# A nanobody against an MqsA family antitoxin

One phenylalanine sits in a loop of our target, just past a glycine-rich strand and just ahead of a helix. Its ring offers a binder a broad, nonpolar surface, with an aspartate close by. The protein is an MqsA family antitoxin from a bacterial type II toxin-antitoxin system.

Target sequence: MKCPLCGKGTLVPEVREETCEYLGKSINIQMPGKYCSSCGDGIFSTSETEYYLETVKAFRAQVDSEPLPPAAIRKVRKRLKLTQKRAGEIFGGGIRAFSQYERGITRPGKAADTLLRLLDRHPELLKEVAN

Starting nanobody: EVQLVESGGGLVQPGGSLRLSCAASGRTVSDYTMGWYRQAPGKGRELVAGILKSGNRTGYADSVKGRFTISRDNAKNTLYLQMNSLRPEDTAVYYCAFLQGSIAFSREALYDYWGQGTLVTVSS

Folding the sequences together gives this model.
């Protein structure tokens, strides 16, 4: 069966491993489908697509139920263009808090964790919480 | 929410050319499977072209094959769509989109990040 997107390969039934990353965590998903031997594009049934989307949704919900890992905290702070000192002033915990969070020594409380996640998604709101 | 920024849209005559660009601040384009989608007025969004995360593997919708070329410039961290021999039916808002995975570029539902879109109008 000739690939409809590249016109060069054939669609071959296969299971390929897909890595999904979220907030410093990852999961490997075994993804059945028909894959083009040339361009690599995967074609999925409705049930295969639903399986993937529900697996990603469940993974992200599990990660959201846990505190942000230290590496994710650092990434969020850097995306917001904040020093560790300034982040401590904004999110609380004082000027040393983010050094400790990012080294894994302590973890932010639920409120600070939630605000970090919110500002990562909506960085424009930073101006409303920082003067 | 993460923003992808398209540019290069505009008004062009039939038979003309445009080059669309998509920039992703703070993200490395080589880490993503990427695609261009378009949405004409009153219609659903459709795939135009895709490029898999791992290099030069690309695919195109039948309606644009031979006229459009997707490419990625890792040094400039930019995705491109070169559009040649434009037709009135190519009029649409064009969106770039990023997908973390490496297994598909043609499945709209799998894309995580979308740009705001850039309008291309092909008219006399």
């Amino acid at each position: 069966m000739k690939c409809p997107l590249c016109g060069k390969g054939t669609l071959v039934p296969e299971v390929r491993e897909e890595t999904c990353e979220y907030l410093g965590k990852s999961i490997n998903i075994q993804m059945p489908g028909k894959y083009c031997s040339s361009c690599g594009d995967g074609i999925f049934s409705t049930s295969e697509t639903e399986y993937y989307l529900e697996t990603v949704k469940a993974f992200r919900a599990q990660v959201d139920s846990e505190p942000l890992p230290p590496a994710a905290i650092r990434k969020v702070r850097k995306r917001l263009k904040l020093t560790q000192k300034r982040a401590g002033e904004i999110f609380g915990g004082g000027i040393r808090a983010f050094s400790q969070y990012e080294r894994g020594i302590t973890r932010p409380g639920k409120a600070a964790d939630t605000l970090l996640r919110l500002l990562d998604r909506h960085p424009e709101l930073l101006k409303e919480v920082a003067n | 929410e993460v923003q992808l920024v398209e540019s290069g849209g505009g008004l062009v005559q039939p038979g003309g050319s445009l080059r669309l660009s998509c920039a992703a601040s703070g993200r490395t384009v080589s880490d993503y499977t990427m695609g261009w989608y378009r949405q004409a007025p009153g219609k659903g969004r459709e795939l135009v072209a895709g490029i898999l995360k791992s290099g030069n593997r690309t695919g195109y919708a039948d309606s644009v094959k031979g006229r459009f070329t997707i490419s990625r410039d890792n040094a400039k961290n930019t995705l491109y769509l070169q559009m040649n021999s434009l037709r009135p039916e190519d009029t649409a808002v064009y969106y770039c989109a990023f997908l973390q995975g490496s297994i598909a570029f043609s499945r709209e539902a799998l894309y995580d990040y979308w740009g705001q879109g850039t309008l291309v109008t092909v008219s006399s």

Numbering runs sequentially along each chain, with no antibody scheme. The phenylalanine is the target's F44 and the aspartate its D41. At the start, the nanobody's CDR3 lay across both, while CDR2 and the framework met the loops around the target's C39 and L5.

Every structure and outcome here was computed, and none was measured at the bench. A script chose the mutations, all in the nanobody, and each variant was compared with the parent, the best design up to that point.

## 1. L52I/I103L

We began with two swaps between isomers. L52, in CDR2, rested on the target's G40. I103, in CDR3, lay against the target's E18, M31 and F44 and made a backbone hydrogen bond with G42.

Predicted affinity was lower, and the pair was dropped. The variant had no reliable binding pose, so there were no new contacts to read. Moving a branch point can spoil a close fit, but either mutation could have been responsible.

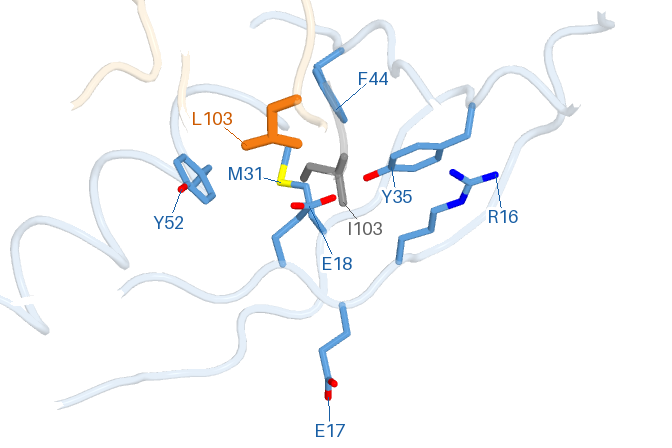
I103L near the target's E18, M31, Y35 and F44, with the old side chain gray, the new one orange and target residues blue. These views use one predicted model apiece and draw its polar contacts as dashes; the discussion ignores those that don't recur across predictions.

## 2. L52F/A104V

Here L52, over the target's G40, became aromatic. A104, a CDR3 methyl group against the target's G42 and F44, became valine.

Together they were predicted to impair binding severely, and the parent stayed. No dependable pose emerged. Both mutations added bulk beside a target glycine, where the main chain comes close, so crowding was plausible at either position.

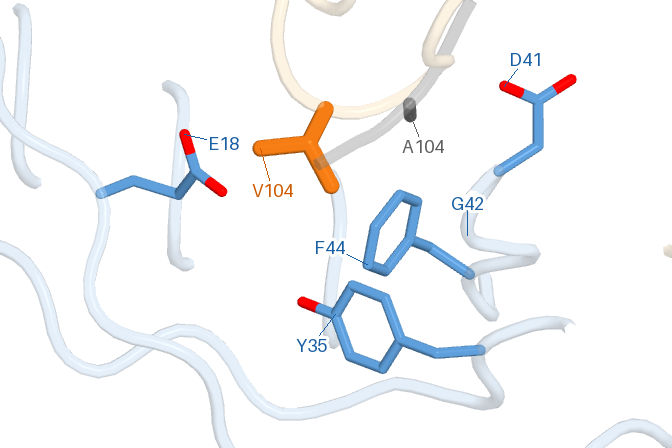
A104V beside the target's D41, G42 and F44.

## 3. F105Y

F105, in CDR3, lay against the target's L5, C39 and D41, and its backbone hydrogen-bonded to D41. Tyrosine added a hydroxyl to the ring.

This mutation was predicted to impair binding and was set aside. The variant could not be placed on the target with confidence, which left the cause open.

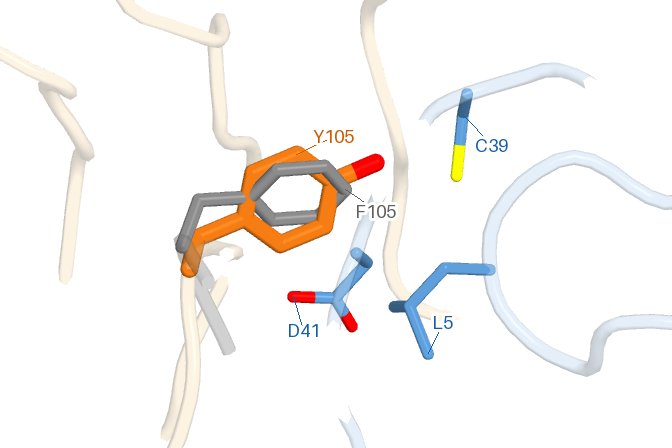
F105Y laid onto the earlier design's pose, with the target's L5, C39 and D41.

## 4. I103V

Next, I103 changed alone. Valine kept the branch near the backbone but removed a carbon from the side chain that touched the target's E18, M31 and F44.

Predicted affinity fell, so isoleucine stayed. The pose was again uncertain. Isoleucine's particular length and shape may have been needed to fill this largely nonpolar patch.

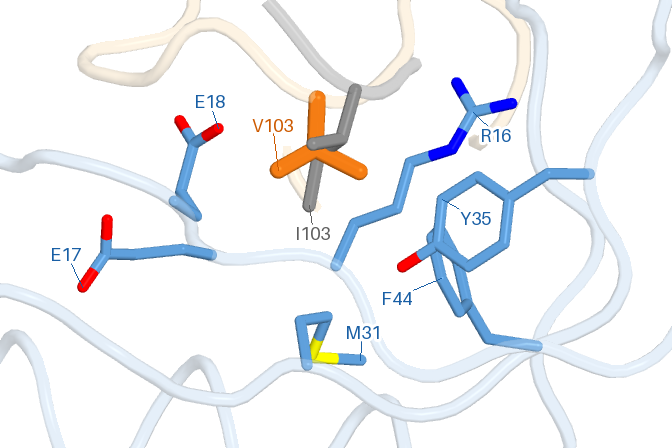
I103V among the target's E18, M31, Y35 and F44.

## 5. R107N

R107, in CDR3, leaned on the target's F44. Asparagine replaced its long, charged side chain with a short, neutral amide.

The mutation was predicted to improve binding, and this variant became the parent. N107 only grazed the target's F44 and T49, so new contacts hardly explained the gain. Perhaps arginine had been costly to hold in place or to strip of water.

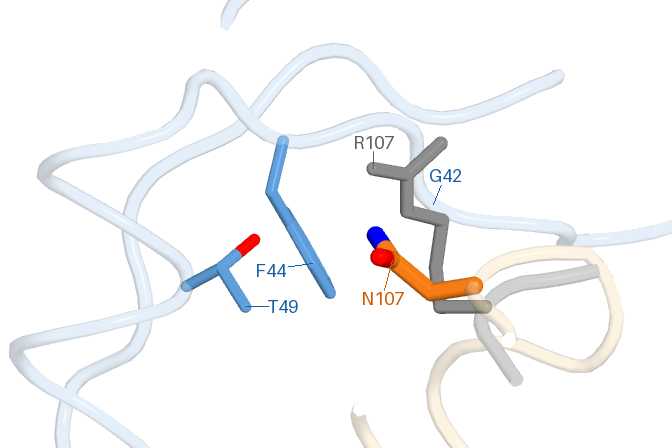
R107N near the target's G42, F44 and T49.

## 6. F105Y

Tyrosine was now tried with N107 present. As before, the parent's F105 touched the target's L5, C39 and D41.

Predicted affinity was much lower, and the parent was kept. Yet Y105 retained those contacts and the backbone bond to D41. Elsewhere, the nanobody's R57 gained a hydrogen bond to the backbone of the target's S38, and its K65 switched backbone partners from the target's P4 to L5. These small shifts did not account for so large a drop.

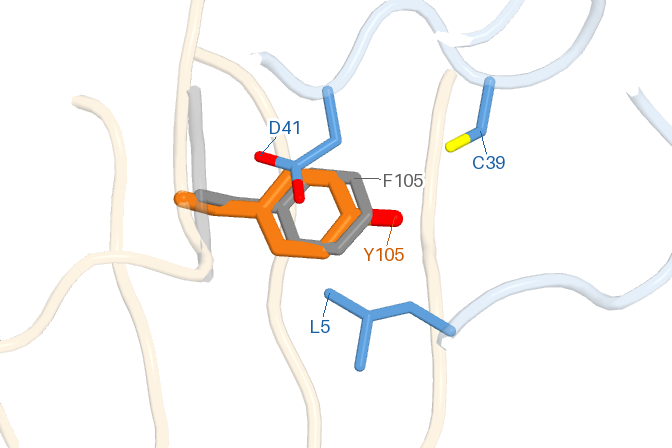
F105Y against the target's L5, C39 and D41.

## 7. A104Y

A104, tucked against the target's G42 and F44, was exchanged for a large aromatic residue.

The predicted loss of affinity was large, and alanine stayed. No trustworthy pose was found. Most likely a ring could not fit where CDR3 ran so close to the target's strand, a reading consistent with the earlier variant containing valine here.

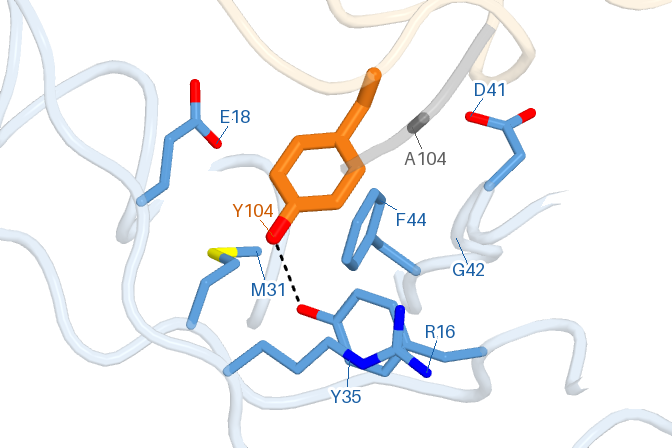
A104Y with the target's E18, Y35, D41, G42 and F44.

## 8. A104S

The same alanine, against the target's G42 and F44, now became serine, which added just a hydroxyl.

Predicted affinity was higher, and A104S joined R107N in the parent. S104 kept both contacts and formed hydrogen bonds to the target's D41 and the backbone of G42. The position seemed to offer little room, but it had polar partners within reach of a small side chain.

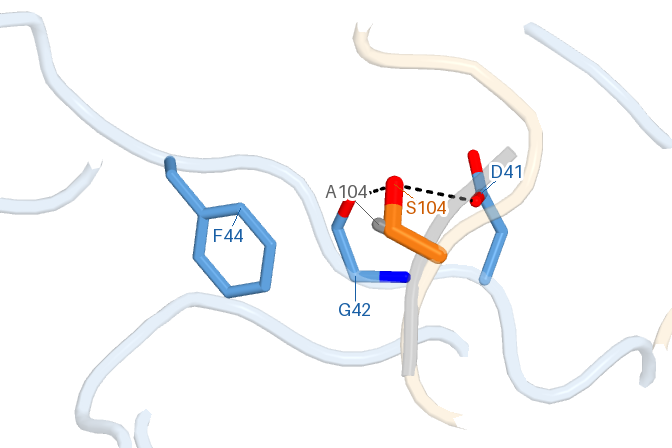
A104S beside the target's D41, G42 and F44.

## 9. F105Y/L110F

This variant altered the F105 ring, against the target's L5, C39 and D41, along with L110, a CDR3 residue touching the target's F44 and Y52.

Predicted affinity was essentially unchanged, and neither mutation was kept. Y105 made the familiar contacts, while F110 also reached T49 and L53 on the target's helix. The wider footprint brought no net benefit, although the pairing could have hidden opposing effects.

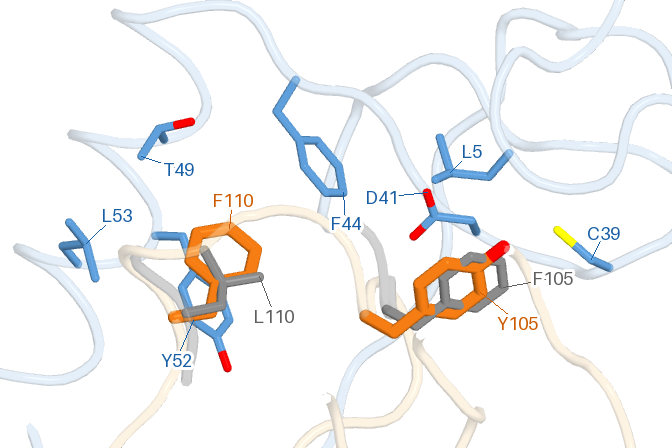
F105Y/L110F with the target's L5, C39, D41, F44, T49, Y52 and L53.

## 10. R57K

In CDR2, R57 rested against the target's C39. Lysine preserved the positive charge and the long hydrocarbon stem.

The swap left predicted binding about where it was, so arginine remained. K57 touched C39 too, suggesting that this contact did not depend on arginine's guanidinium group.

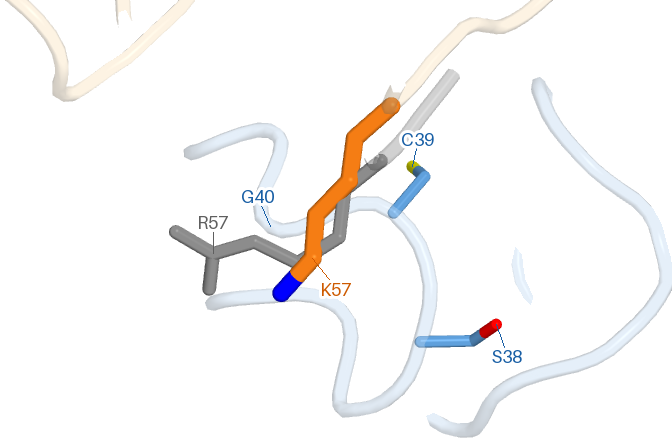
R57K near the target's S38, C39 and G40.

## 11. F105Y

F105Y was then tested alone in the parent carrying S104 and N107, where phenylalanine still met the target's L5, C39 and D41.

This time predicted affinity held level, and the parent stood. Y105 kept the same contacts, and the nanobody's E1 gained a backbone hydrogen bond with the target's D120, outside the main site. Serine next door may have made tyrosine easier to accommodate, but the contacts did not show how.

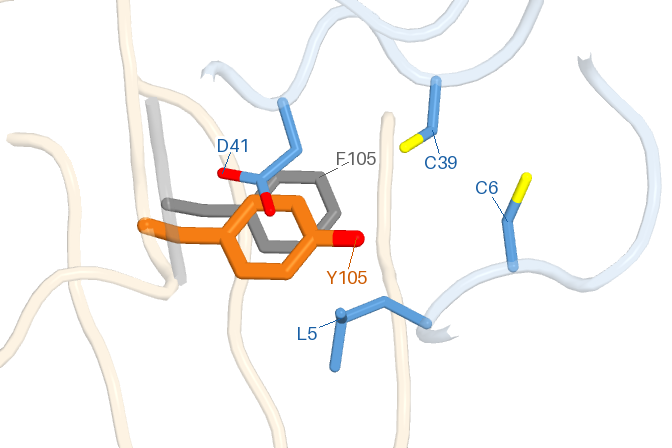
F105Y with the target's L5, C6, C39 and D41.

## 12. L99W/F105Y

L99, in CDR3, had no consistent contact with the target. It became tryptophan, while F105, against the target's L5, C39 and D41, became tyrosine.

The pair was predicted to improve binding, and both entered the parent. W99 reached the target's Y52, Y105 kept the phenylalanine's contacts, and the backbone of the nanobody's I103 gained a hydrogen bond to the target's E18. Because F105Y alone had been neutral in the same parent, the new aromatic contact was the likelier source of the gain. L99W was never tested alone, however.

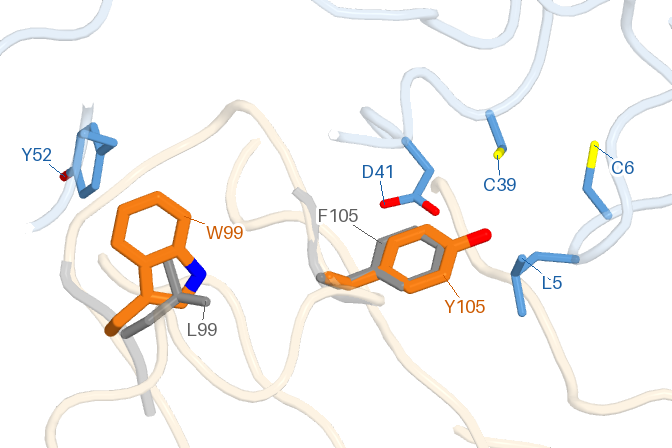
L99W/F105Y with the target's L5, C6, C39, D41 and Y52.

## 13. D112E

D112, late in CDR3, formed a salt bridge with R60 on the target's helix. Glutamate lengthened the acid by one carbon.

There was no appreciable change in predicted affinity, and aspartate stayed. E112 kept the salt bridge, and the nanobody's W99 gained a hydrogen bond to the target's Y52. A flexible arginine could probably meet either acid.

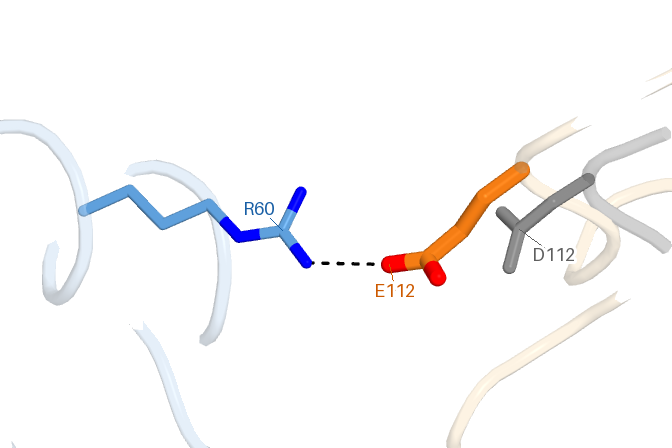
D112E opposite the target's R60.

## 14. Q100S

Q100, in CDR3, touched the target's C20 and hydrogen-bonded to the backbone of E21. Serine shortened it considerably.

Predicted binding was much the same, and the parent was retained. S100 lost both interactions and only brushed the target's E18. The glutamine's bond may have been worth little more than the bonds to water it replaced.

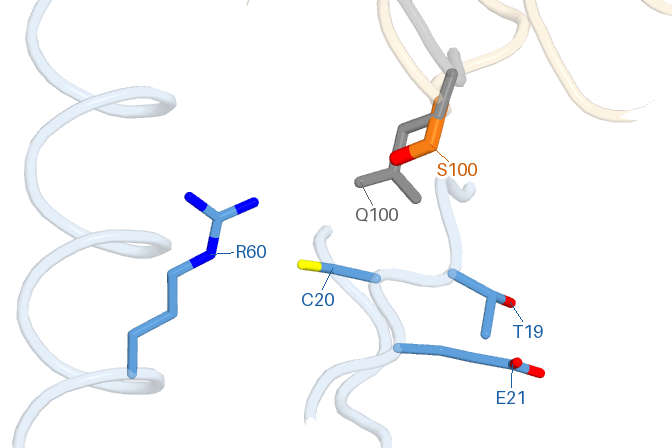
Q100S near the target's T19, C20 and E21.

## 15. L110F

L110 lay against the target's F44, Y52 and L53 in this parent. Here phenylalanine was the only change.

The mutation made no clear difference to predicted affinity and was not adopted. F110 kept the target's F44 and Y52 but traded L53 for T49, and the nanobody's S104 lost touch with F44. The larger ring apparently rearranged the packing without improving it.

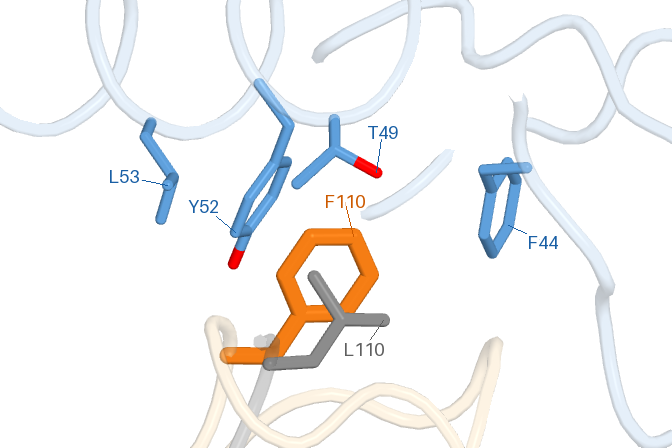
L110F among the target's F44, T49, Y52 and L53.

## What this target wants

The best design overall came from variant 12 and carried L99W/A104S/F105Y/R107N. Its predicted affinity was much higher than at the start, and its modelled interface was confident.

Final nanobody: EVQLVESGGGLVQPGGSLRLSCAASGRTVSDYTMGWYRQAPGKGRELVAGILKSGNRTGYADSVKGRFTISRDNAKNTLYLQMNSLRPEDTAVYYCAFWQGSISYSNEALYDYWGQGTLVTVSS

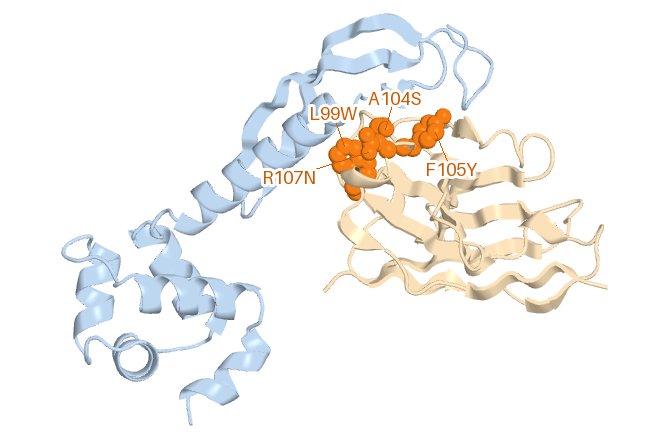
The final complex, with the target pale blue, the nanobody pale orange and the side chains that differ from the start as orange spheres.

The predictions favored a CDR3 fitted closely around the target's D41, G42 and F44. At that core, the nanobody did best with isoleucine at 103, a small hydrogen-bonding serine at 104 and a short, neutral asparagine at 107, which in the final model bonded to the target's T49. Position 105 held an aromatic ring against the target's L5 and C39, and the unchanged S106 bonded to D41.

Along the target's helix, the predictions favored tryptophan at nanobody position 99 facing Y52, at least alongside Y105. They accepted leucine or phenylalanine at 110 and either acid at 112. Positions 57 and 100 also tolerated the substitutions tried.

The predictions argued against bulk at 104, against shortening I103, and against assuming that tyrosine at 105 is harmless in every background. Changes to the nanobody's L52 came only in pairs with lower predicted affinity, so leucine remained the cautious choice there.